Engineer: The target is the FZ domain of chicken carboxypeptidase Z: AQKAKCVDISLSSCTDVTYTQTMYPNFLDQKSREVIEYSSEYILISVLHNLLQGECNPDLRLLGCSVLAPQCEKDKVIKPCRHVCENLKKNCLSAFDAIDMAWPYFLDCDRFFAGEEEGCFDP

The starting nanobody, numbered sequentially rather than by an antibody scheme, is: QVQLQESGGGLVQPGSSLRLSCAASGFDFEFTPIHWVRQAPGKGPEWVSSISLKKGKINYATSVKGRFSISRDNPSKTLYLQMNSLRPEDSAVYYCARLDFDLDAGYWDLQFYRGQGTQVTVSS

Backbone model:
Amino acid sequence: AQKAKCVDISLSSCTDVTYTQTMYPNFLDQKSREVIEYSSEYILISVLHNLLQGECNPDLRLLGCSVLAPQCEKDKVIKPCRHVCENLKKNCLSAFDAIDMAWPYFLDCDRFFAGEEEGCFDP
Amino acid sequence: QVQLQESGGGLVQPGSSLRLSCAASGFDFEFTPIHWVRQAPGKGPEWVSSISLKKGKINYATSVKGRFSISRDNPSKTLYLQMNSLRPEDSAVYYCARLDFDLDAGYWDLQFYRGQGTQVTVSS
Repeated sequence: AQKAKCVDISLSSCTDVTYTQTMYPNFLDQKSREVIEYSSEYILISVLHNLLQGECNPDLRLLGCSVLAPQCEKDKVIKPCRHVCENLKKNCLSAFDAIDMAWPYFLDCDRFFAGEEEGCFDP
Repeated sequence: QVQLQESGGGLVQPGSSLRLSCAASGFDFEFTPIHWVRQAPGKGPEWVSSISLKKGKINYATSVKGRFSISRDNPSKTLYLQMNSLRPEDSAVYYCARLDFDLDAGYWDLQFYRGQGTQVTVSS
């Protein structure tokens, strides 16, 4: 048997989040830093970061980090708040339309984000 | 089914040019945004360039703007990256990648695909 524990965040694009520890697997069931580092989801954050210059950044990258490297405290992960995702998505629709890209699947506000009544954090 | 295969890398001197190719199959190539991404040893992936369908929008990372040119040939289903004025810091494995997902399926499967990459080494 193993016991999941919080570990330090070491993904270079996610070192500026407001928390310092995460846990594997993440909400996408990605089991290690190496898996995430070479994943399409992490690559997409890099692409969007560069393409949305002046719009939605860094909030979009930080939202992505909250799914890929979620906050971990006392050996438990905490889902980010759904309203943060919904507000950002609404505010970014025109920026995404301008670059001809769909909202990322791993930022689905209903699937990967928790309601306030469920004890979520605001990234 | 979805396949991407990169080619055209090599060992070159600084200031040289290379043209990378990405052969694509198994998806609607002309209506799908496609990207070049590179990864140097021991580093995370770095986005390089993309081409999308909407008004032929083309974007480049600041580090390559003015030196690299992305293009697409829809009949041959081939994506290109023309790399001019190459520098040692451009040394990396280069991948072409599809970064979209299929909303019609309603299914959260991985839609990102890349090939094995092609090595570019710029060395004096």

Analyst: Structures and binding changes alike are computed, not measured, and reflect how a structure prediction model judges each variant's interface.

Engineer: What does P33→Q + W108→L + F112→W do for the binder?

Analyst: Predicted affinity holds level, so the starting design remains the template on which candidates are built. It has no reliable pose for comparison. In the candidate, W112 meets target S40 and I43, Q33 only grazes the surface, and L108 makes no lasting contact.

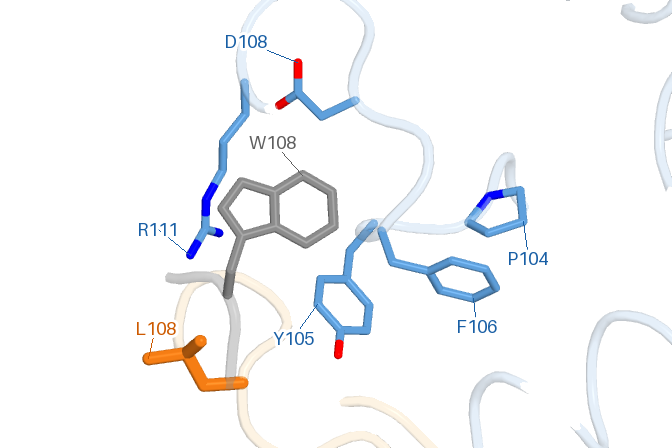
W108→L near target Y105 and R111, with the old side chain gray, the new one orange and target residues blue. These views use one predicted model apiece and draw its polar contacts as dashes; the description keeps to bonds found in a majority of the models.

Engineer: And L110→A, in CDR3?

Analyst: The modelled interface improves, making this the template. A110 rests against target Y105. A smaller side chain may let the loop settle, though leucine's earlier placement is uncertain.

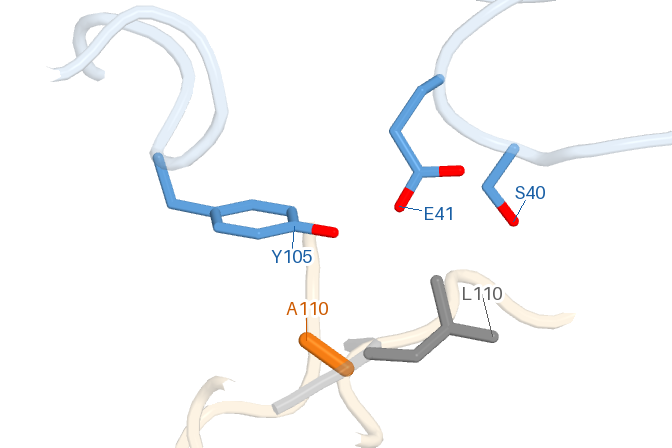
L110→A with target S40, E41 and Y105.

Engineer: How about F101→N + W108→T + D109→Y in the same loop?

Analyst: It comes out ahead in the prediction and is kept. F101's packing around target L44 and Y105 is gone, as is W108's on target R111. Instead, N101 hydrogen-bonds to the target's A102 backbone. Previously idle position 109 now lies along target W103, P104 and Y105 and hydrogen-bonds to target D108. Binder A110 also pairs backbones with target W103. No single change can take the credit.

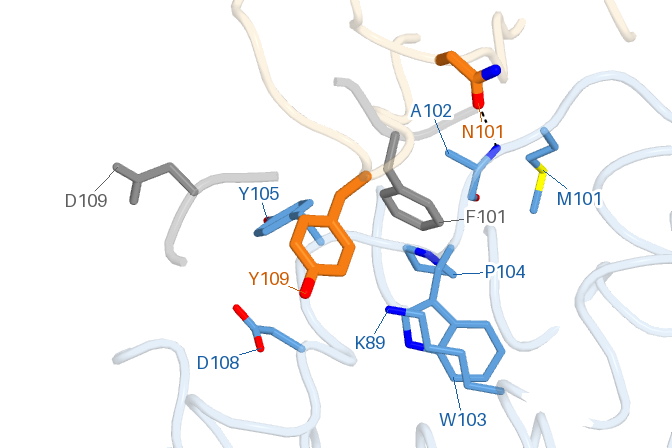
F101→N + D109→Y near target A102, Y105 and D108, with the old binder overlaid on the new pose.

Engineer: What about Y109→E?

Analyst: Predicted affinity decreases. Glutamate keeps none of tyrosine's contacts, the pose shifts, and the backbone pairing with target W103 breaks. An acid probably suits neither the target's rings nor its negatively charged D108.

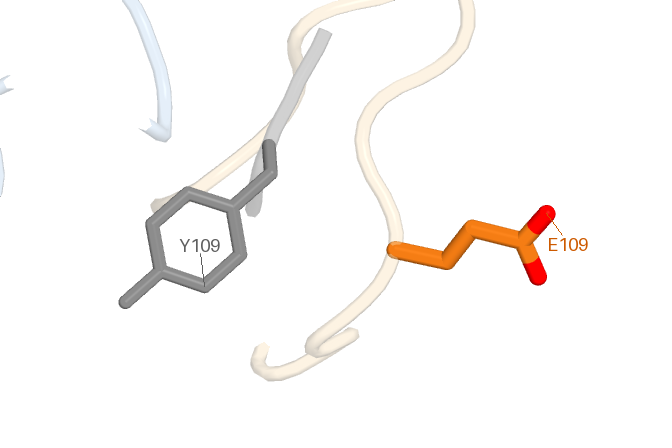
Y109→E, with the old binder overlaid on the new pose.

Engineer: And L99→R + D100→Y?

Analyst: The modelled interface deteriorates sharply. Binder L99 had nestled against target L44, L51 and M101, while binder D100 hardly made contact. Now no dependable pose emerges. A charge in that hydrophobic patch is suspect, but this candidate cannot separate the changes.

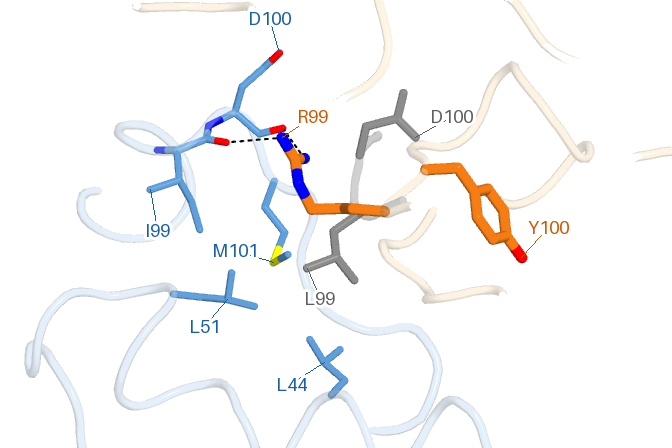
L99→R + D100→Y near target L44, L51 and M101.

Engineer: What happens with S50→W + Y109→R + Q111→V?

Analyst: It falls behind in the prediction. In CDR2, W50 reaches target L51 and I99, where serine only brushed L51, and position 111 stays unengaged. R109 retains only target Y105 among tyrosine's partners, a loss that may outweigh the new packing.

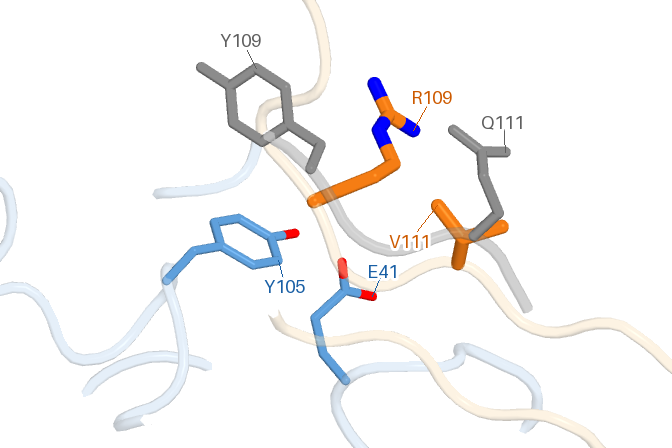
Y109→R + Q111→V near target E41 and Y105, with the old binder overlaid on the new pose.

Engineer: And A110→W?

Analyst: Predicted affinity drops. Tryptophan spreads over target M101 through Y105, covering more than alanine, and a bond to the target's W103 backbone remains. Binder H35 loses target L51, but the contacts don't clearly explain the result.

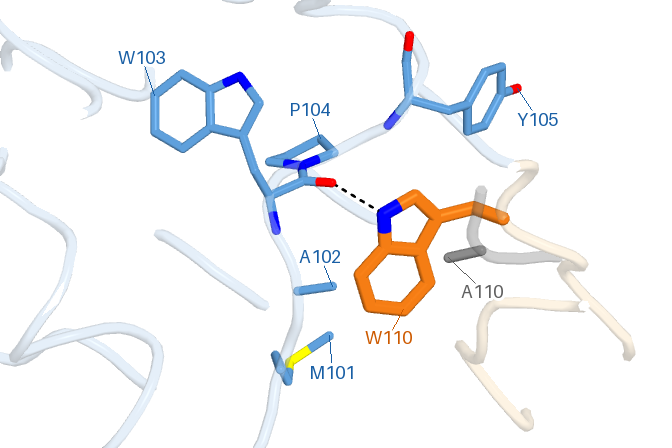
A110→W against target M101 through Y105, with the old binder overlaid on the new pose.

Engineer: What does L99→R do alone?

Analyst: It comes out far behind in the prediction. Arginine hydrogen-bonds to the backbone of target I99 and D100 but gives up target L44 and L51. Those bonds probably cannot repay the cost of bringing a long, charged side chain into nonpolar surroundings.

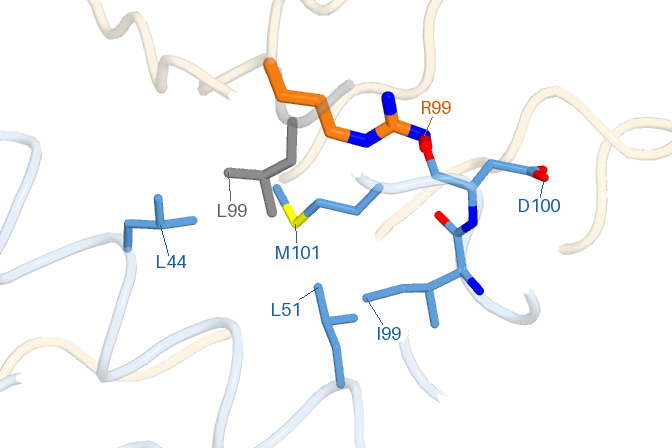
L99→R among target L44, L51, I99, D100 and M101.

Engineer: And F112→R?

Analyst: The modelled interface deteriorates. Phenylalanine sat on the target's helical S40, I43 and L44, whereas arginine finds no stable partner and the pose shifts. This surface appears to prefer a hydrophobic side chain.

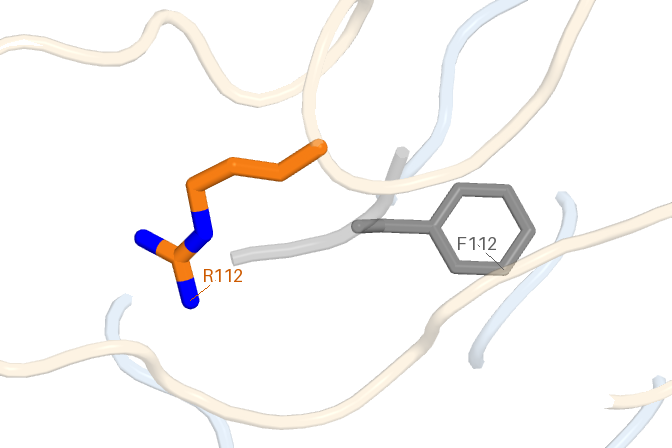
F112→R, with the old binder overlaid on the new pose.

Engineer: How does Q111→F fare?

Analyst: It roughly ties in the prediction, so the template stands. Unlike glutamine, F111 leans on target Y105, but binder Y109 loses target W103 and binder A110 loses target A102. Gains and losses may cancel.

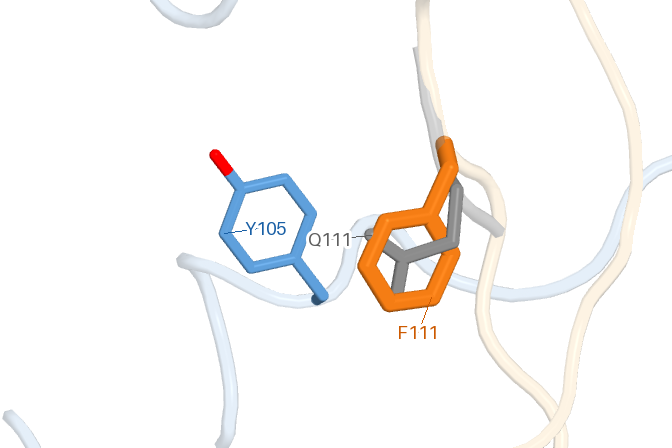
Q111→F beside target Y105.

Engineer: And F112→L?

Analyst: Predicted affinity increases, giving a new template. Leucine keeps target S40, I43 and L44 and adds V47. Binder framework residues V37 and Q39 reach target I43 and E37, respectively, although some contacts elsewhere lapse. A smaller, branched hydrophobe may fit the helical surface more snugly.

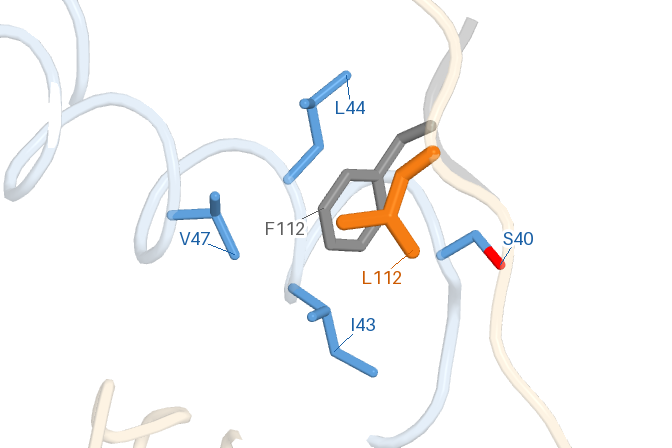
F112→L against target S40, I43, L44 and V47.

Engineer: What about I58→T + T108→E + Q111→S?

Analyst: The modelled interface is about as good as before, and the changes are dropped. Old and new residues behave alike: position 58 stays clear, 108 skims target A102, and 111 touches target Y105.

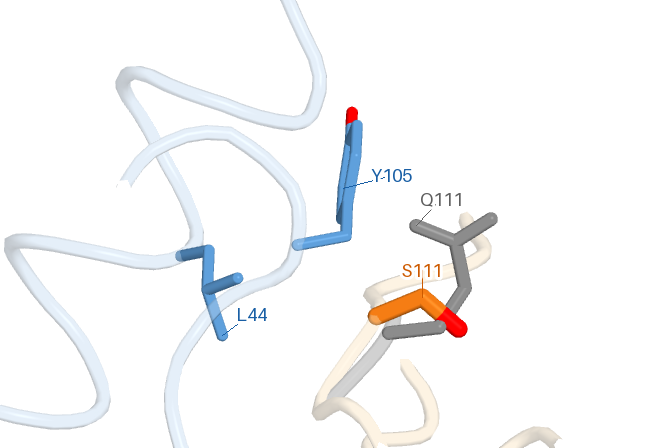
Q111→S near target L44 and Y105.

Engineer: And L99→S + N101→D?

Analyst: Predicted affinity is essentially unchanged, so the template stays. Serine gives up leucine's hydrophobic packing, and aspartate loses asparagine's bonds to the backbone of target D100 and A102. New framework hydrogen bonds to target E37 and Y38 might compensate, but the tie is not well explained.

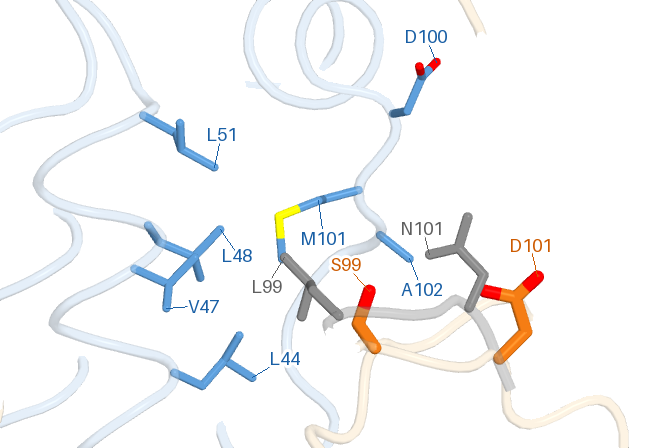
L99→S + N101→D near target L44, M101 and A102.

Engineer: What does T108→W do?

Analyst: It draws level in the prediction and isn't kept. Both residues merely brush target A102, so the extra bulk seems to go unused.

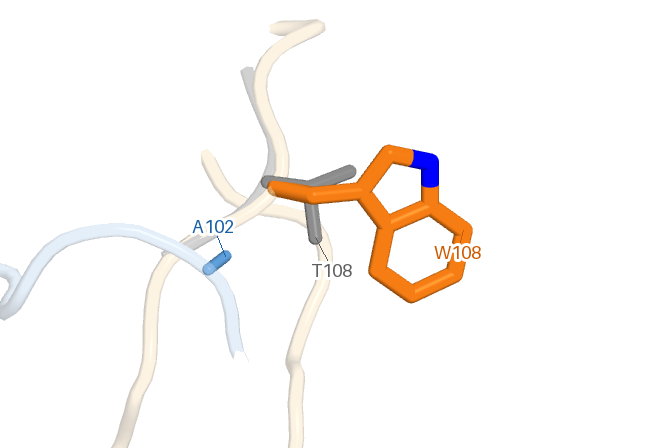
T108→W beside target A102.

Engineer: And D100→Y + A110→I + L112→D?

Analyst: Predicted affinity decreases steeply. The pose shifts, and neither Y100 nor D112 holds a contact. Position 110 abandons its backbone pairing with target W103 and Y105 for the helical patch that L112 had covered. Disturbing both anchors probably matters, though the blame cannot be divided.

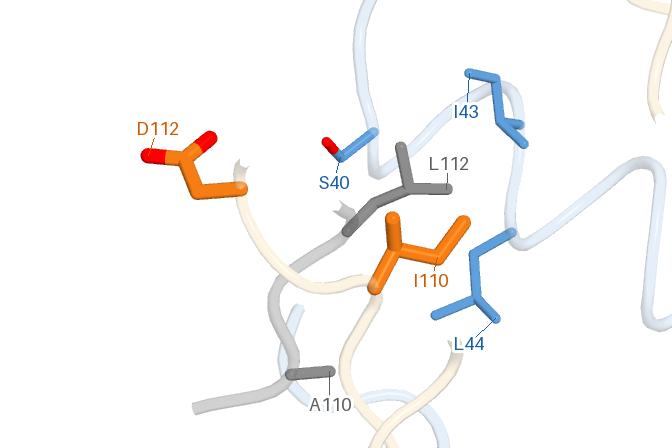
A110→I + L112→D near target S40, I43 and L44, with the old binder overlaid on the new pose.

Engineer: How about Y107→K + Q111→S?

Analyst: The modelled interface improves, and both changes are kept. K107 just reaches target D110, where tyrosine had no partner, while position 111 lets go of target Y105. Charge attraction is plausible, especially as Q111→S appeared in an earlier tie, but no candidate isolates the lysine.

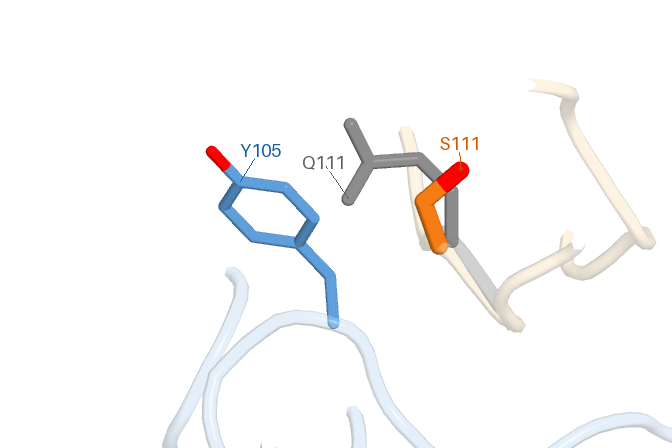
Q111→S beside target Y105.

Engineer: And D104→G + Y109→D?

Analyst: That lands far behind in the prediction. Position 104 has no regular partner either way. D109 only grazes target W103 and Y105, losing tyrosine's packing and its hydrogen bond to target D108. This echoes Y109→E, although glycine may also loosen the loop.

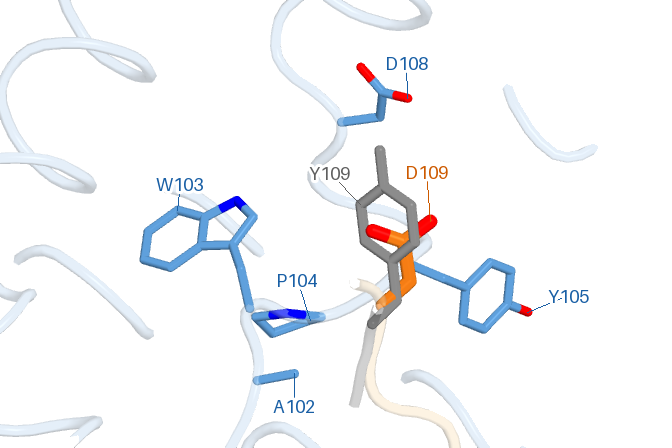
Y109→D near target W103, Y105 and D108.

Engineer: Which design is best overall?

Analyst: The template carrying F101→N + Y107→K + W108→T + D109→Y + L110→A + Q111→S + F112→L. It is predicted to be far ahead of the start, with a confidently modelled interface: QVQLQESGGGLVQPGSSLRLSCAASGFDFEFTPIHWVRQAPGKGPEWVSSISLKKGKINYATSVKGRFSISRDNPSKTLYLQMNSLRPEDSAVYYCARLDNDLDAGKTYASLYRGQGTQVTVSS

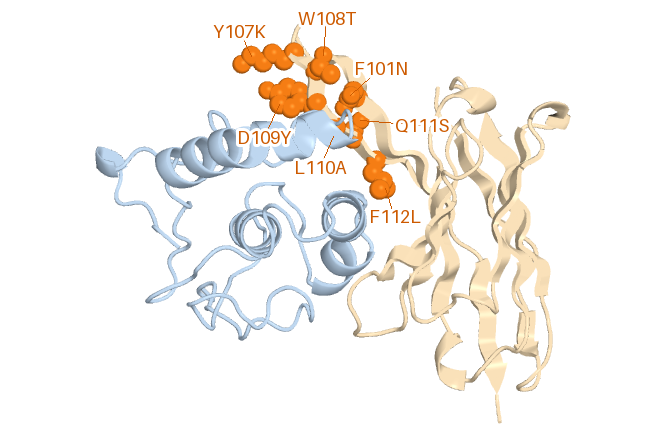
The final complex, with the target pale blue, the binder pale orange and side chains that differ from the start as orange spheres.

Engineer: What does this target want from a binder?

Analyst: The predictions favor engaging both its helical face and its loop from D100 to D108. On the helical face, binder position 112 does best with a compact hydrophobe, leucine beating phenylalanine against target I43, L44 and V47. Binder H35 and framework residues V37, P45, W47 and Y95 extend the packing. Binder L99 bridges to target M101, though serine there is tolerated alongside N101→D.

Along the loop, the predictions favor tyrosine at binder 109, whose ring meets target Y105 and which hydrogen-bonds to target D108. Small alanine suits binder 110, where the backbones pair. Binder N101 adds bonds to the target backbone, and lysine at 107 may help near target D110.

They disfavor arginine at binder 99 or 112, acids at 109 and bulk at 110. Larger rings at 108 or 111 bring no predicted gain, and extra contact alone does not guarantee a better modelled interface.